Biochemist: The target is the ATP-dependent dethiobiotin synthetase BioD from Gammaproteobacteria.

Target sequence: MNGVFVTGSNTEVGKTTVSVEIIKQLRKKRKVVVRKPVETDCELVDGSYFPKDAVKLNEACGSGESLSQVCPYCFELEASPEEASLDAGKSLGLEDLVYACNDGVGERFVFVEGAGGFYSPIADKALNSDLAVQLELPVIIIVKDELGAISQALLAIDAVLSKKLKIAFVVLNEVRENTLSNLEALRSYTDVPVLKFSIKNSELFYLEVEKLI

Starting minibinder: QTAEERERAFEATQKTYQGFVAWLKRKRAKVRREGGENAEEDVAELNRMIGVFYRQMEMARREHAAANQ

Structural biologist: Every structure and binding outcome here is a computed prediction, with no measurement behind it.

Biochemist: Take tyrosine in place of both Glu45 and Arg55 on the binder's second helix. Does binding increase, decrease or stay unchanged?

Structural biologist: It is predicted to decrease. Tyr45 leans on target Lys56, which the glutamate only grazed, but Tyr55 cannot keep arginine's salt bridge to target Glu59. Binder Leu24 and Met49 also leave target Phe50, so lost hydrophobic packing may contribute. The starting design remains the baseline.

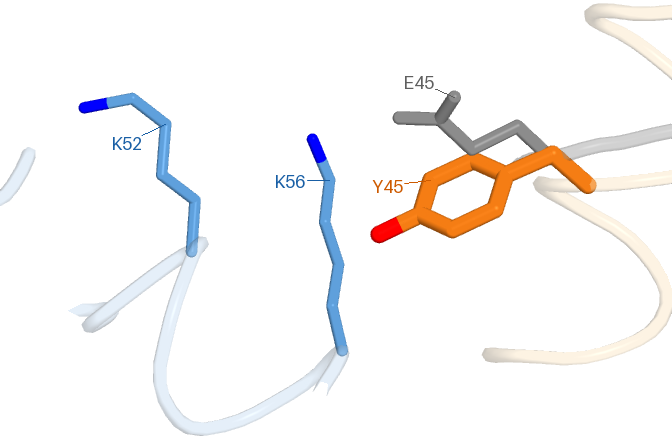
Tyrosine in place of Glu45 near target Lys52 and Lys56, with the old side chain gray, the new one orange and target residues blue. These views use one predicted model apiece and draw its polar contacts as dashes; the text goes by what most predictions agree on, which may be fewer bonds.

Biochemist: Which binds more strongly, the baseline or a mutant with isoleucine in place of Tyr17 and glutamine in place of Arg55?

Structural biologist: The baseline, by a wide predicted margin. The mutant cannot be placed reliably on the target. Glutamine removes the charge that paired with target Glu59, while Tyr17, on the first helix, only brushed target Leu67 and Ser68. Either substitution could be responsible.

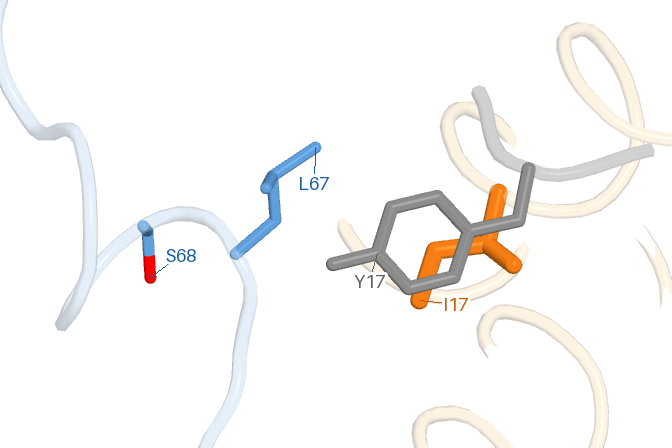
Isoleucine in place of Tyr17, with target Leu67 and Ser68.

Biochemist: Do asparagine in place of Phe20 and histidine in place of Met59 compromise recognition?

Structural biologist: Yes, severely in the prediction, which finds no dependable binding mode. Binder Phe20 lay across target Val45, Ser48, Tyr49 and Phe50, and Met59 against target Gly64. A small polar amide probably covers that largely hydrophobic strand surface poorly, though histidine may share the blame.

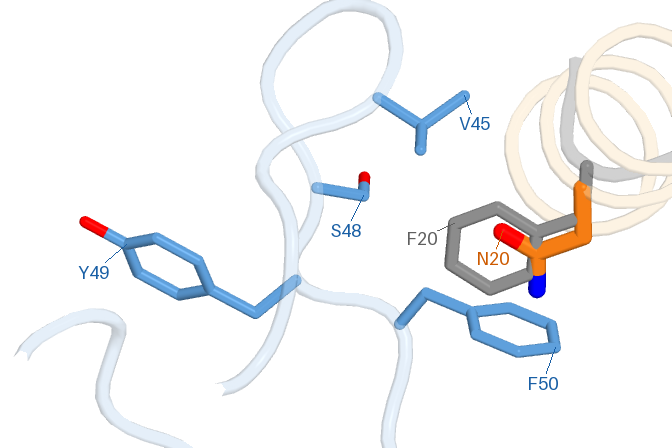
Asparagine in place of Phe20, overlaid on the earlier pose, with target Val45, Ser48, Tyr49 and Phe50.

Biochemist: With serine in place of Tyr17 and phenylalanine in place of Leu24, is binding tighter or looser?

Structural biologist: Much looser, as modelled, and the binder's position is uncertain. Leu24 rested on target Phe50, where a ring may be too bulky. Tyr17 is missing again, but its faint contacts hardly explain such a loss.

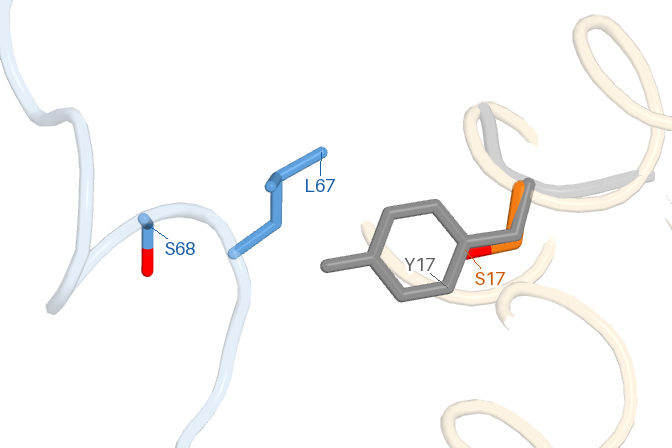
Serine in place of Tyr17, overlaid on the earlier pose, with target Leu67 and Ser68.

Biochemist: Is binding preserved, improved or reduced with arginine in place of Gln56 and glutamate in place of Met59?

Structural biologist: Reduced, by prediction. Arg56 forms a salt bridge with target Glu59 but gives up glutamine's hydrogen bond to the backbone of target Glu65. The binder's new glutamate loses methionine's contact with target Gly64. An ion pair seems poor compensation for releasing that loop.

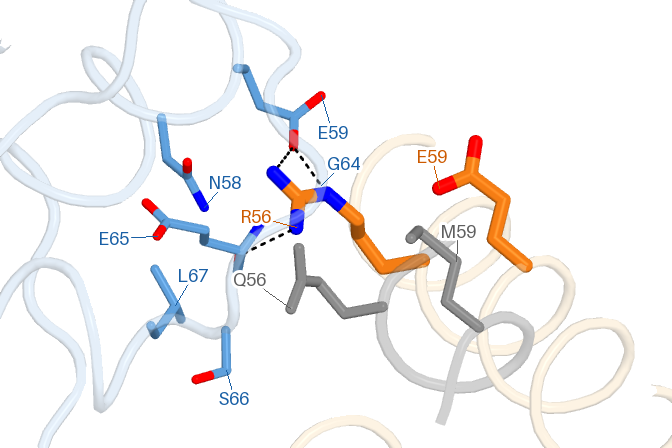
Arginine in place of Gln56 and glutamate in place of Met59, with target Asn58, Glu59 and Gly64 through Leu67.

Biochemist: Should phenylalanine in place of Met49 and alanine in place of Arg55 go into affinity maturation?

Structural biologist: Yes, together they boost predicted binding and become the baseline. Phe49 keeps methionine's contacts with target Phe50 and Lys56 and adds Val55, plausibly filling that hydrophobic patch better. Ala55 loses the salt bridge, evidently a dispensable one here, while binder Arg48 settles against target Glu59.

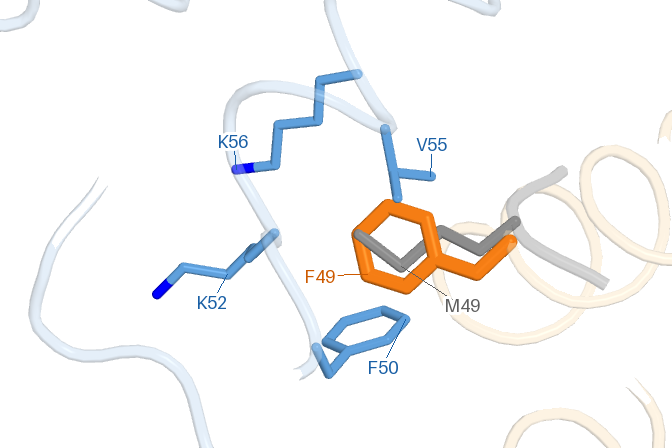
Phenylalanine in place of Met49, with target Phe50, Lys52, Val55 and Lys56.

Biochemist: How would you classify the effect of tryptophan in place of Phe20 and leucine in place of Met59?

Structural biologist: As a large decrease in computed binding. The bigger ring additionally reaches target Pro51 and Leu67, but binder Leu24 leaves target Phe50, and Leu59 scarcely meets target Gly64. Extra contacts need not mean a better fit.

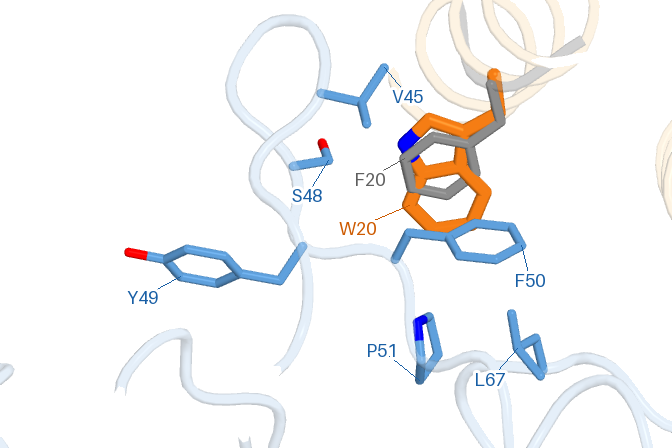
Tryptophan in place of Phe20, with target Val45, Ser48 through Pro51, and Leu67.

Biochemist: How does tryptophan in place of Phe20, with methionine in place of Trp23, rank against the baseline?

Structural biologist: The baseline is predicted to be far stronger. Trp20 spreads as before, and Met23 keeps the old ring's partners, target Glu43, Val45 and Phe50. Binder Lys27 gains a salt bridge to target Glu43, while Arg48 leaves target Glu59. These changes don't readily explain the drop.

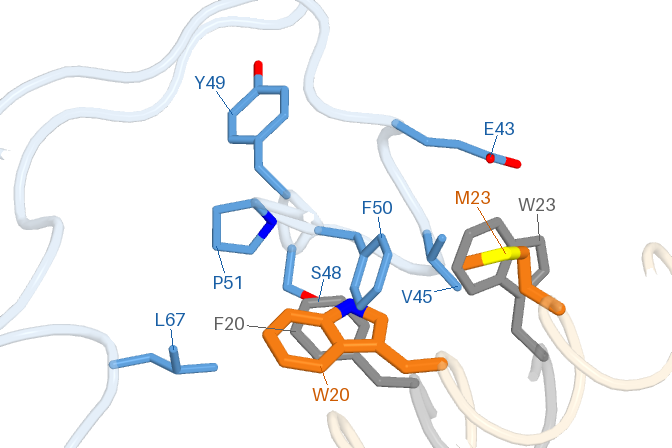
Tryptophan in place of Phe20 and methionine in place of Trp23, with target Glu43, Val45, Phe50 and nearby residues.

Biochemist: Does recognition suffer with tryptophan in place of Phe20 and glutamine in place of Lys25?

Structural biologist: Yes, greatly, according to the prediction. Binder position 25 stays clear of the target either way. Tyr17 gains a hydrogen bond to the backbone of target Leu67, but Leu24 and Arg48 lose their contacts. Trp20 is common to these three losses, so I suspect it fits badly among its present neighbors.

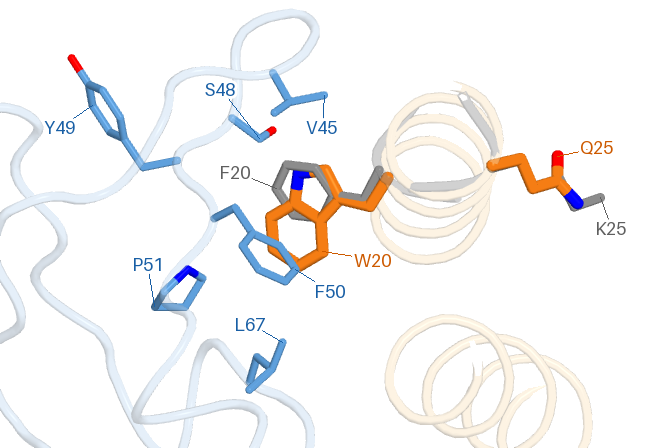
Tryptophan in place of Phe20 and glutamine in place of Lys25, with target Val45, Ser48 through Pro51, and Leu67.

Biochemist: Would proline in place of Leu24 and leucine in place of Phe49 tighten or loosen binding?

Structural biologist: They are expected to loosen it greatly, and no credible complex emerges. Both original side chains touched target Phe50. Proline probably disrupts the first helix, and leucine offers less surface than the ring. Neither substitution is carried forward.

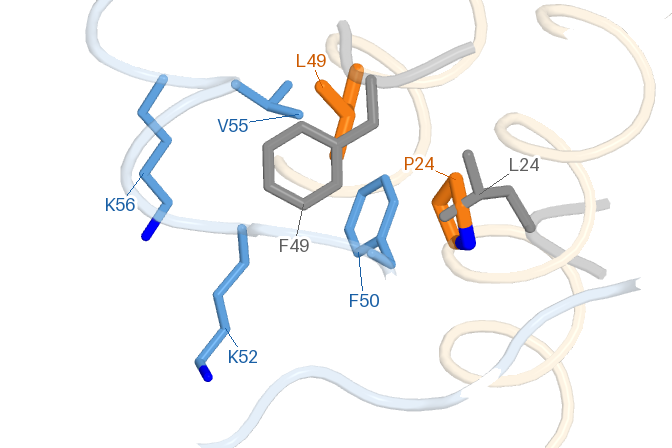
Leucine in place of Phe49 and proline in place of Leu24, with target Phe50, Lys52, Val55 and Lys56.

Biochemist: Is binding preserved with leucine in place of Phe20 and lysine in place of Glu45?

Structural biologist: Predicted binding is sharply reduced, with no trustworthy placement. Leucine may be too small for the strand surface Phe20 covered, and Lys45 could put like charges together near target Lys56.

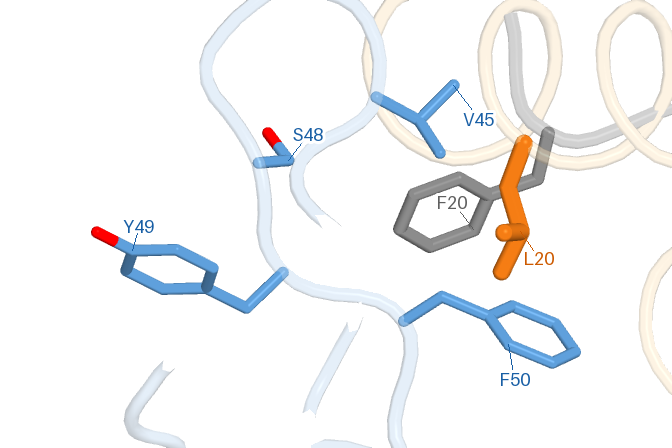
Leucine in place of Phe20, overlaid on the earlier pose, with target Val45, Ser48, Tyr49 and Phe50.

Biochemist: Is leucine in place of both Ile50 and Met59 worth taking forward?

Structural biologist: Yes, the pair improves modelled binding and becomes the baseline. Leu59 sits against target Glu65 and Ser66, where methionine met Gly64, although binder Arg48 leaves target Glu59. Binder position 50 has no lasting target contact, but leucine there may favor the helix. Leu59 also appeared in a much weaker mutant, so I can't credit it alone.

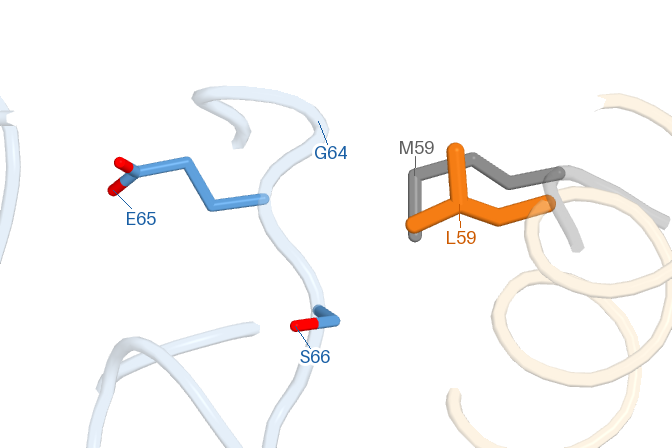
Leucine in place of Met59, with target Gly64, Glu65 and Ser66.

Biochemist: Does binding rise or fall with methionine in place of Phe20 and tyrosine in place of Glu45?

Structural biologist: It falls steeply in the prediction, leaving the binding mode unresolved. Flexible methionine replaces a flat ring on the target's strand surface, and tyrosine removes the salt bridge Glu45 makes with target Lys56 in this baseline. Both could matter.

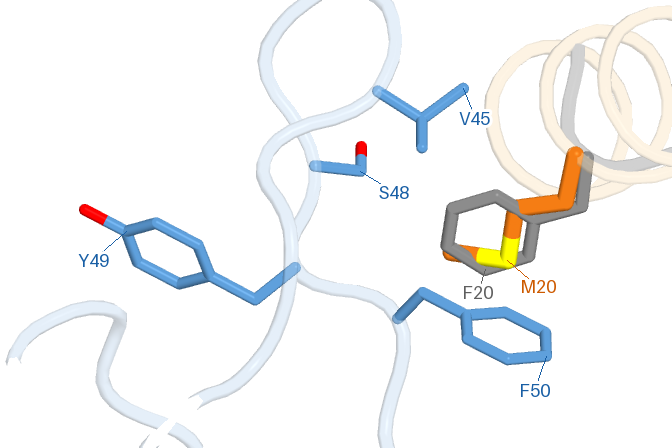
Methionine in place of Phe20, overlaid on the earlier pose, with target Val45, Ser48, Tyr49 and Phe50.

Biochemist: Which is stronger, the baseline or a mutant with tryptophan in place of Phe20 and isoleucine in place of Phe53?

Structural biologist: The mutant is predicted to be stronger, and it becomes the baseline. Trp20 covers target Val45, Tyr49, Phe50 and Pro51 and hydrogen-bonds to target Ser48, which binder Thr16 releases. Ile53 keeps target Phe50 but gives up Val55 and Leu67, and binder Arg48 forms a salt bridge with target Glu59. The earlier Trp20 mutants all had Phe53, so the smaller isoleucine may make room for tryptophan, though the baseline has also changed since then.

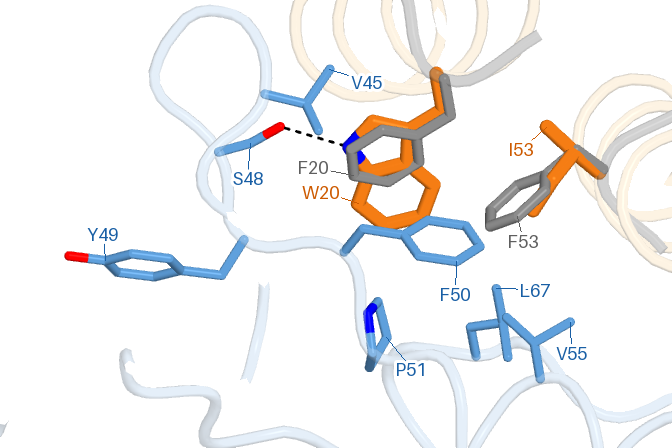
Tryptophan in place of Phe20 and isoleucine in place of Phe53, with target Val45, Ser48 through Pro51, Val55 and Leu67.

Biochemist: Is recognition compromised by methionine in place of Glu45 and leucine in place of Gln56?

Structural biologist: Yes, predicted recognition weakens. Gln56 hydrogen-bonded to the backbone of target Glu65 and Leu67. Leucine cannot, and lies against target Val55, Asn58 and Glu59 instead. Met45 makes no lasting contact, and the Arg48 salt bridge disappears. Both replacements for Gln56 accompany losses, suggesting its amide matters.

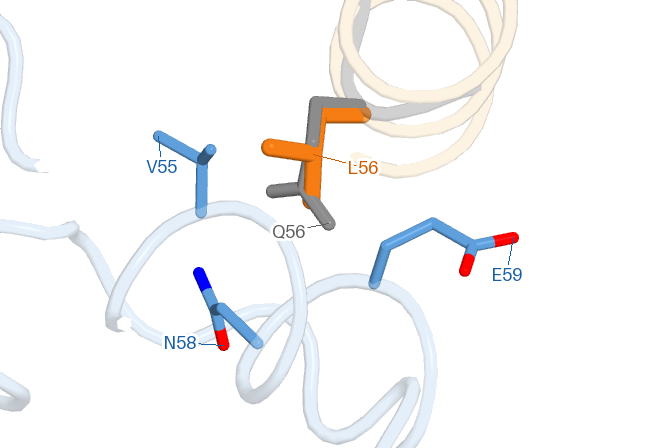
Leucine in place of Gln56, with the old binder overlaid on the new pose, beside target Val55, Asn58 and Glu59.

Biochemist: With methionine in place of Trp23 and proline in place of Glu40, does it bind more tightly or more loosely?

Structural biologist: Neither; predicted binding is about equal, so the baseline stays. Met23 retains target Glu43, Val45 and Phe50, binder Lys27 again pairs with target Glu43, and binder position 40 stays off the interface.

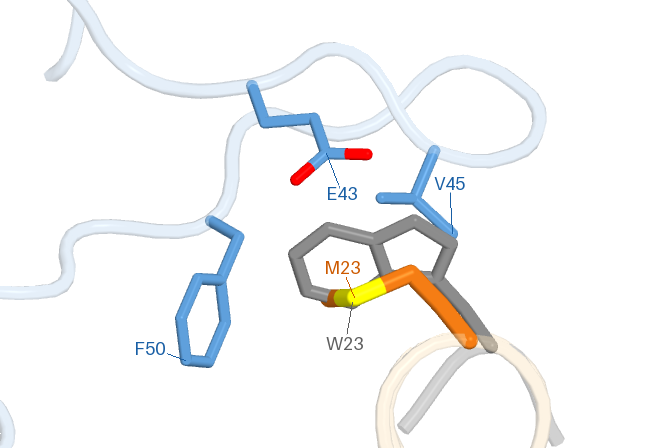
Methionine in place of Trp23, with target Glu43, Val45 and Phe50.

Biochemist: Which design is best overall?

Structural biologist: The one carrying Trp20, Phe49, Leu50, Ile53, Ala55 and Leu59. It has a confidently modelled interface and is predicted to bind far better than the start.

Its sequence: QTAEERERAFEATQKTYQGWVAWLKRKRAKVRREGGENAEEDVAELNRFLGVIYAQMELARREHAAANQ

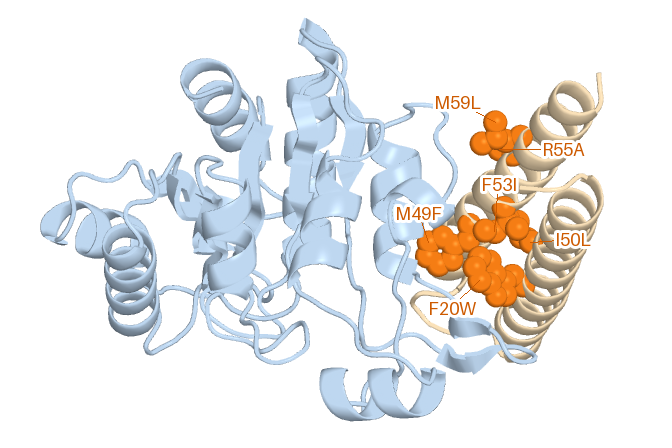
The final complex, with the target pale blue, the binder pale orange and side chains that differ from the start as orange spheres.

Biochemist: What does this target want from a binder?

Structural biologist: The predictions favor hydrophobic side chains around target Phe50, from binder positions 20, 23, 24, 49 and 53. They favor an aromatic at 20, with tryptophan succeeding only alongside Ile53, plus phenylalanine at 49 and leucine at 24, while 23 accepts tryptophan or methionine. Along the second helix, they favor Val52 against target Val55, Arg48 near target Glu59, Gln56 bonding to the loop backbone and Leu59 resting on that loop.

They disfavor nonaromatic residues at 20, Trp20 together with Phe53, proline in the first helix, polar residues at 59 and replacing Tyr17 or Gln56. Since every substitution came paired with another, these individual preferences remain inferences.